# Designing a nanobody against ribosomal protein eL22

The target is eL22, a protein of the large ribosomal subunit, here from the plant subfamily Malvoideae.

Target sequence: MSRGSMAGSKGKKKGVTFTIDCWKPVEDKIMDISSLEKFLQERIKVGGKAGALGETVMITREKSKFTVTSDGEFSKRYLKCLTKKYLKKHNVRDWLRVIASDKDRTVYELRYFNIAENEGEEED

Starting nanobody: QVQLQESGGGLVQAGGSLRLSCAAAGRTSSIQSVGWFRQAPGKEREFVGTMNWRRGGTYYADSVKGRFIISRDNAKNTVYLQMNSLKPEDTAVYYCAAQVRLTSPTSGYDYWGQGTQVTVSS

This is the structural model for those sequences.
């Protein structure tokens, strides 16, 4: 049953899980999936301290996707912010947007910008 | 359709500088990025660098990073490639190219210029 505080018990606290799908930039060879994983491991702060994930935050990689699971405070916006910083560091920020998936709001996709898509218009 | 015309090629000493221009005409409002490629004799065409048309960001091949600078004239529709610290290995025909649908910064270019020769002597 839930106690609302500590990990490791039956009925564990609701953690949050967010996924970043990096399929396109990885297929196009402009992004190294291992590089993003390392960046996240080094930059995610727990208790105000970066790089010390412990058991609070787990990053797992499956092919070209990352899953970040946290049983502490970890927001969708924080993950998006870190991902944008990564794209900026690697000079691809102007090509790629971090977009919530239409199918699953816990999944972000890295997608290329297009004028028609940015304005919500289709080709005439 | 988009038409591209390069200019500014020529002969330059190693260590020197040269500035290439790429003038765009036609449906320039459809351009998403303008990039530079080069092809040395007997080699495949290779990516040099590109500029996102809307946001202004640039992306370069490692071989030219720090030496080449892409810029855009406020008079519009012209992209420049400033090539500094030139090496004999930079000798090639240089092409500008435009994407009208943004995909990878290094591939998927729809329109191409005819090329301009750059020769770097030792």

The site consists mostly of loops. In the starting complex, the nanobody's CDR2 covers target Asp94 and Trp95 and reaches Asn91, Val92, Phe113 and Ile115. CDR3 meets target Asp28, Ile30, Trp95, Phe113 and Asn114. Residues are numbered sequentially along each chain, not by an antibody scheme.

All structures and binding effects described here are predictions, and nothing has been measured. Each step mutates the best nanobody so far, called the reference, and is compared with it.

## Step 1: R54L and S104M

Arg54 in CDR2 rests against target Ile115, and Ser104 in CDR3 against target Asp28. With both made hydrophobic, computed binding goes down, and the pair is dropped.

Leu54 still touches target Ile115 and Met104 adds target Tyr112, but binder Tyr59 loses target Asn91. These small changes do not clearly explain the decline.

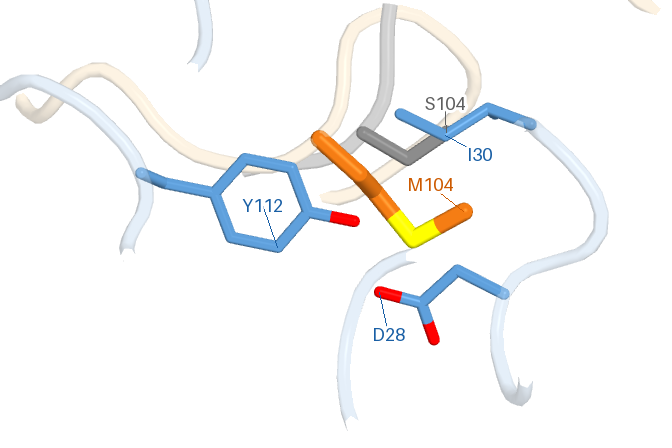
S104M near target Asp28, Ile30 and Tyr112, with the old side chain gray, the new one orange and target residues blue. In every panel, a dashed line is a polar contact in that particular model; the description keeps to bonds found in a majority of the models.

## Step 2: R101G and S104G

This step removes two CDR3 side chains: Arg101, which grazes target Asn114, and Ser104, which contacts target Asp28. The change is predicted to be harmless but no improvement, so the reference stays.

The contact with target Asp28 disappears, and target Trp95 trades packing with binder Leu102 for a hydrogen bond with Ser33. Neither removed side chain seems essential in the starting design.

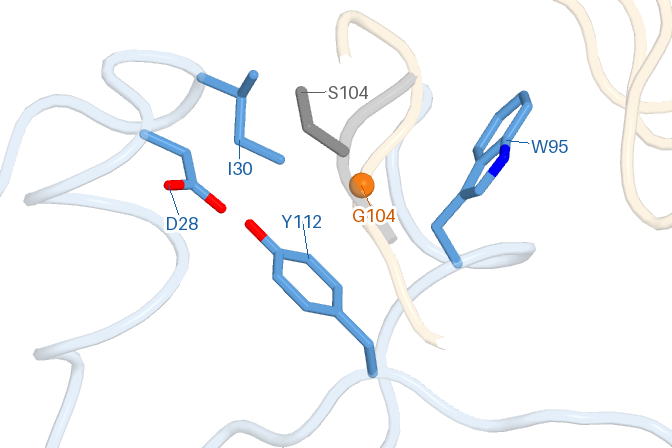
S104G with target Asp28, Ile30, Trp95 and Tyr112.

## Step 3: R54K and L102F

Arg54 touches target Ile115, while Leu102 in CDR3 lies against target Trp95 and Phe113 and hydrogen-bonds through its backbone to Asn114. The mutations are expected to hurt and are not kept.

Lys54 finds no lasting partner, and Phe102 retains the packing but loses the hydrogen bond. Positive charge alone may not replace arginine, and the ring may displace the CDR3 backbone.

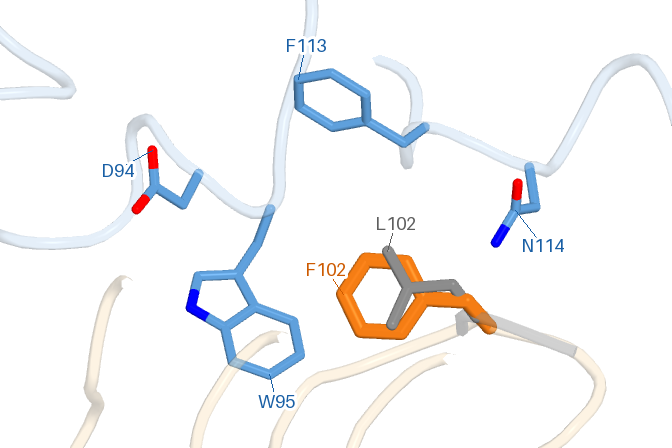
L102F, with the old binder laid onto the new pose, beside target Asp94, Trp95, Phe113 and Asn114.

## Step 4: W53M and G57S

In CDR2, Trp53 has no consistent target contact, and the backbone of Gly57 hydrogen-bonds to target Asp94. Computed binding goes up, and this design becomes the reference.

Ser57 both hydrogen-bonds to and packs against target Asp94, while Met53 remains unengaged. In CDR1, Arg27 gains a salt bridge, Ser29 a hydrogen bond and Ser30 a packing contact, all with target Glu117, although binder Asn52 and Ser104 lose some packing. A small hydroxyl plausibly suits the aspartate, but the two mutations' effects cannot be separated.

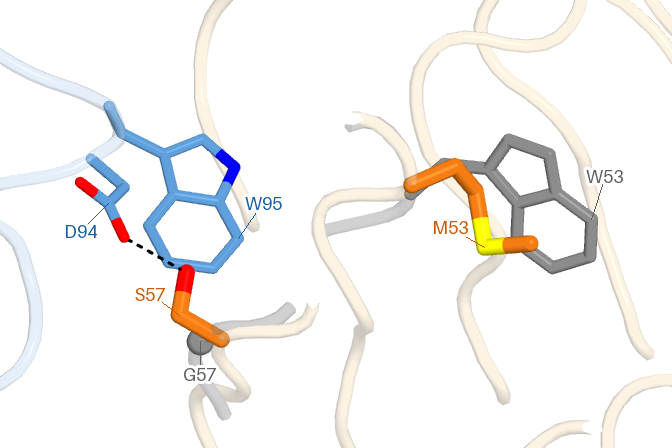
G57S and W53M with target Asp94 and Trp95.

## Step 5: Q32A and Y59N

Gln32 in CDR1 touches target Ala116, and Tyr59 in CDR2 spans target Ile30, Asn91, Val92 and Trp95. Shortening both is predicted to be very harmful, and the reference stands.

The nanobody can no longer be placed reliably on the target. One likely cause is that asparagine cannot cover the largely hydrophobic patch beneath the tyrosine ring.

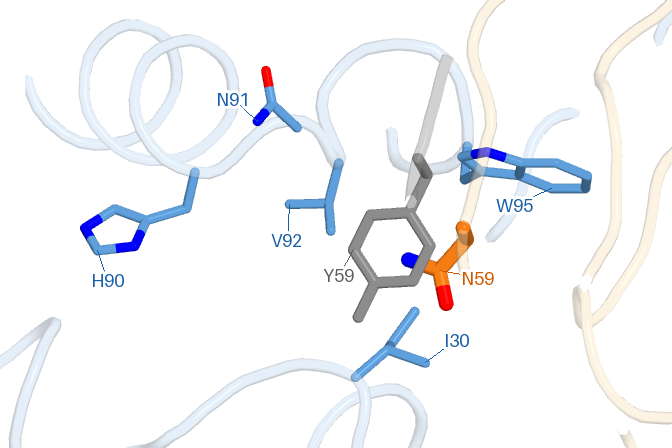
Y59N among target Ile30, His90, Asn91, Val92 and Trp95.

## Step 6: R54F and P105L

Arg54 now hydrogen-bonds to the backbone of target Ala116 besides touching Ile115, and Pro105 in CDR3 sits on target Ile30 and Trp95. Computed binding goes down sharply, so neither mutation is retained.

Both new residues keep the packing, and CDR3 even gains contacts, including a salt bridge from Arg101 to target Glu117. However, phenylalanine cannot make arginine's hydrogen bond, and CDR1 lets go of Glu117. These polar losses may outweigh the gains.

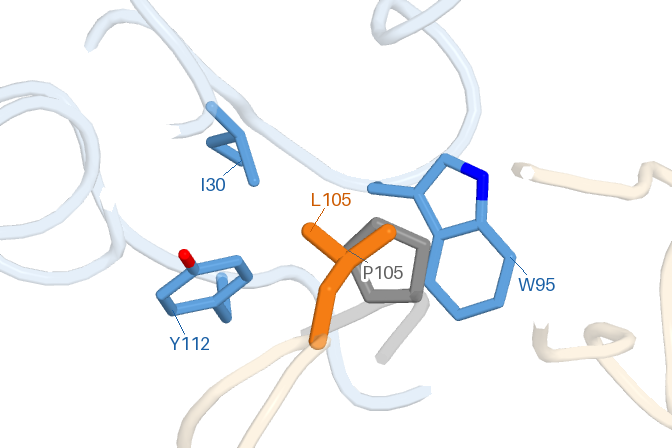
P105L beside target Ile30, Trp95 and Tyr112.

## Step 7: Q32W and Y59M

Gln32, next to target Ala116, is enlarged, while Tyr59, on target Ile30, Asn91, Val92 and Trp95, loses its ring. The pair is expected to hurt badly and is discarded.

Trp32 contacts target Ile115 instead, and Met59 misses target Asn91. Binder Ser29, Asn52 and Arg101 lose hydrogen bonds, suggesting that the altered shapes disturb the wider interface.

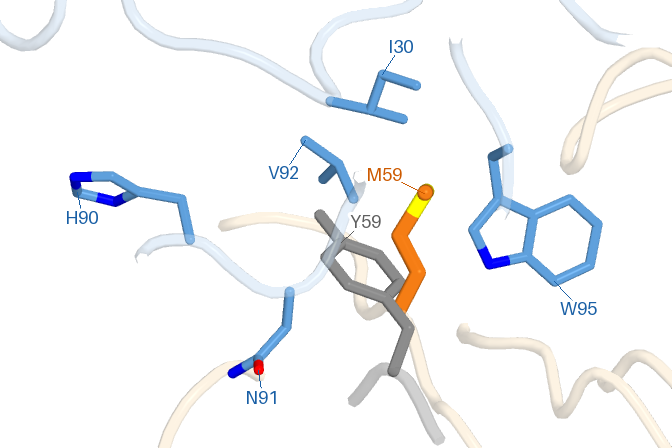
Y59M with target Ile30, His90, Asn91, Val92 and Trp95.

## Step 8: R54I and S57A

Arg54 hydrogen-bonds to the backbone of target Ala116, and Ser57 to target Asp94. When both become nonpolar, computed binding goes far down, leaving the reference unchanged.

No dependable complex emerges. Neither new side chain can form a hydrogen bond, which probably loosens the hold of CDR2.

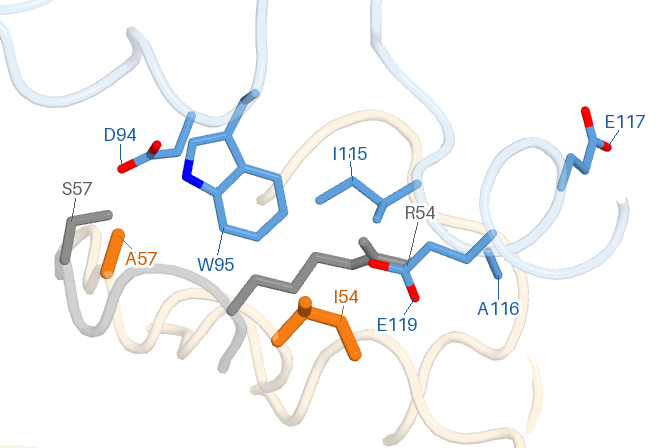
R54I and S57A near target Asp94, Trp95, Ile115 and Ala116.

## Step 9: S57K and R101N

Ser57 engages target Asp94. Arg101 in this reference hydrogen-bonds to the backbone of target Asn114 and forms a salt bridge with Glu119. Replacing them is predicted to be severely harmful, and both originals stay.

The new binding geometry is uncertain. Lysine may be too long despite its complementary charge, and asparagine too short to reach target Glu119. Arg101 seemed dispensable in step 2, but it lacked these bonds there.

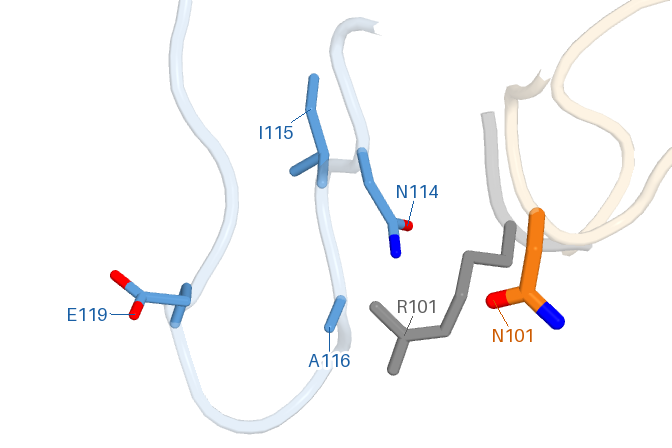
R101N with target Asn114, Ile115, Ala116 and Glu119.

## Step 10: Q32A and S57N

Gln32 is trimmed where it meets target Ala116, and Ser57 becomes an amide beside target Asp94. This combination is expected to hurt greatly and is set aside.

The model gives no trustworthy contacts to inspect. Lost packing at binder position 32 or crowding at 57 could be responsible.

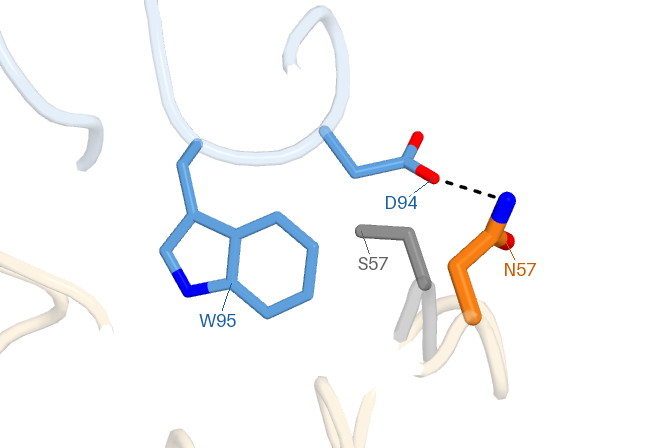
S57N beside target Asp94 and Trp95.

## Step 11: S57T and L102W

Ser57 contacts target Asp94, while Leu102 touches target Trp95 and Phe113 and pairs backbone to backbone with Asn114 and Ile115. Enlarging both sends computed binding steeply down, so the reference holds.

The prediction does not settle on a binding mode. Since threonine preserves the hydroxyl, the likelier problem is bulk, from its methyl group or from the tryptophan ring.

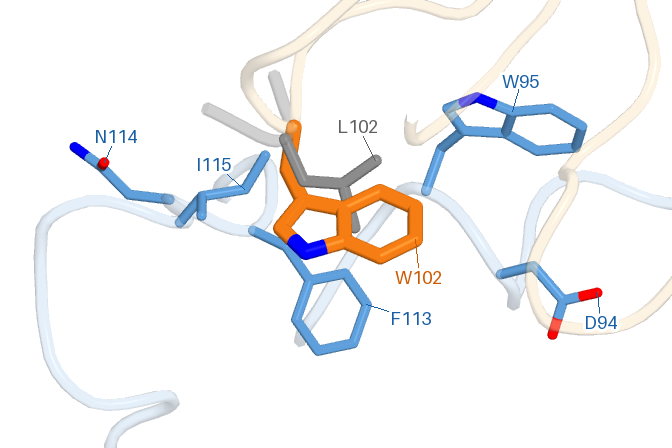
L102W among target Asp94, Trp95, Phe113, Asn114 and Ile115.

## Step 12: S29Q and T50S

Ser29 in CDR1 hydrogen-bonds to target Glu117, and Thr50 in CDR2 leans on target Trp95. The mutations are predicted to be helpful, and both enter the new reference.

Gln29 only brushes target Glu117, and binder Ser30 loses its contact there. Ser50 stays on target Trp95, while Leu102 gains packing with target Ile115. Removing a methyl group may let the loops settle more closely, though the contacts do not establish which mutation matters.

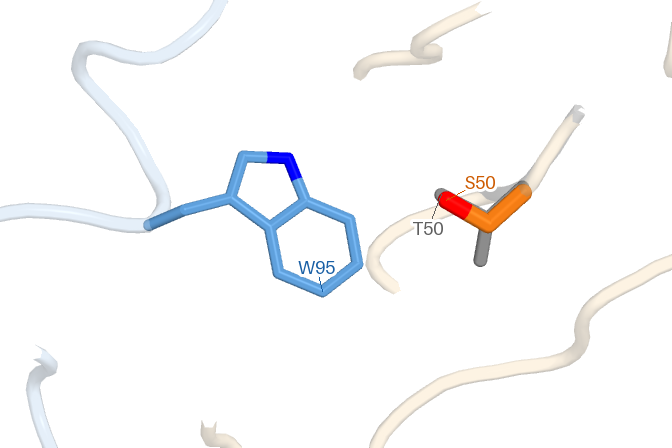
T50S next to target Trp95.

## Step 13: S33R and V100A

Ser33 in CDR1 touches target Trp95, and Val100 in CDR3 skims target Ile115, Ala116 and Glu117. Computed binding goes down a long way, and the pair is rejected.

The complex is too uncertain to interpret in detail. Arginine may not fit beside target Trp95, or valine may be needed to support CDR3.

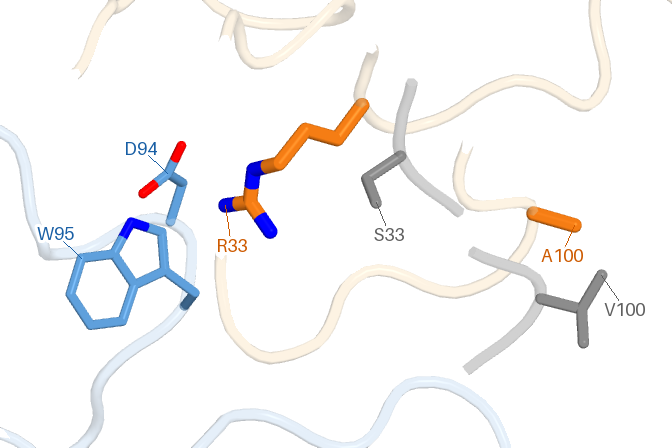
S33R and V100A with target Asp94 and Trp95.

## Step 14: N52G and L102F

Asn52 in CDR2 hydrogen-bonds to the backbone of target Asp94, and Leu102 pairs with the backbone of target Asn114 and Ile115. Both also touch target Trp95. Changing them is predicted to be highly harmful, so the reference is retained.

The nanobody shifts: Gly52 hardly reaches the target, Phe102 lacks the backbone bonds, and Arg27 loses its salt bridge. Binder Arg54 and Arg55 approach target Arg97 and Arg93, respectively, where like charges probably repel. As in step 3, phenylalanine at 102 accompanies lost backbone bonding.

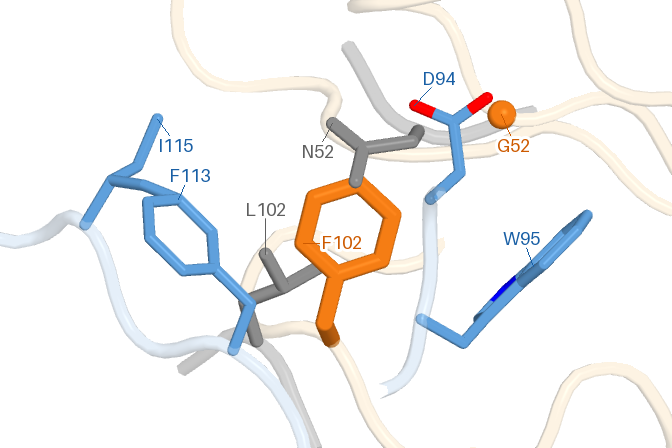
L102F and N52G near target Asp94, Trp95, Phe113 and Ile115.

## Step 15: Q32I and M51W

Gln32 rests on target Ala116, and Met51 in CDR2 has only marginal contact with target Trp95. These substitutions are expected to hurt severely and are not adopted.

No reliable placement results. Tryptophan may distort the base of CDR2, or branched isoleucine may fit poorly where glutamine sat.

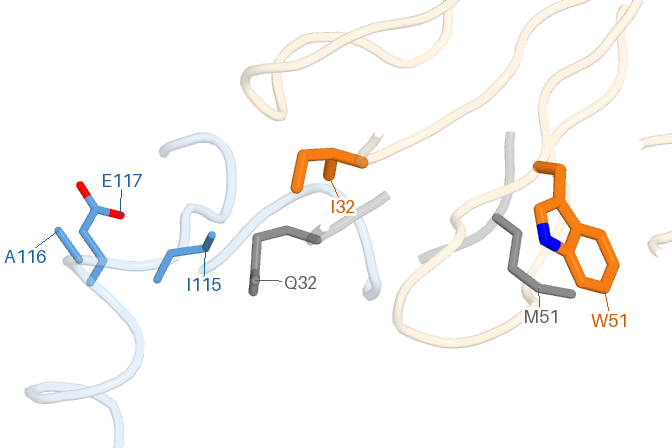
Q32I and M51W with target Ile115, Ala116 and Glu117.

## The design with S29Q, T50S, W53M and G57S

The best design is the reference from step 12, whose computed binding is far above that of the starting nanobody and whose interface is confidently predicted.

Final sequence: QVQLQESGGGLVQAGGSLRLSCAAAGRTQSIQSVGWFRQAPGKEREFVGSMNMRRGSTYYADSVKGRFIISRDNAKNTVYLQMNSLKPEDTAVYYCAAQVRLTSPTSGYDYWGQGTQVTVSS

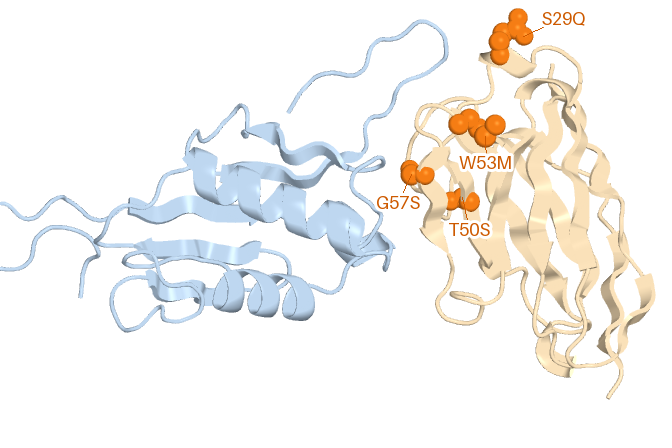
The final complex, with the target pale blue, the binder pale orange and the side chains changed by S29Q, T50S, W53M and G57S as orange spheres.

The predictions favor a close fit around target Trp95 and Ile30. Small serines at binder positions 33 and 50 flank the tryptophan, Leu102 and Pro105 supply nonpolar packing, and the ring of Tyr59 covers target Ile30, Asn91 and Val92. Leucine at 102 also allows backbone pairing with target Asn114 and Ile115.

Around this core, they favor compact hydrogen-bonding residues, Asn52 and Ser57, at target Asp94, and glutamine at binder position 32 against target Ala116. The target's acidic tail is matched by binder arginines: Arg27 with Glu117, Arg101 with Glu119, and Arg54 and Arg55 with Glu121.

Because mutations come in pairs, preferences at single positions remain inferences. With that caution, the predictions argue against added bulk at binder positions 33, 51 and 102, anything larger than serine at 57, and replacement of Gln32, Asn52, Arg54 or Tyr59.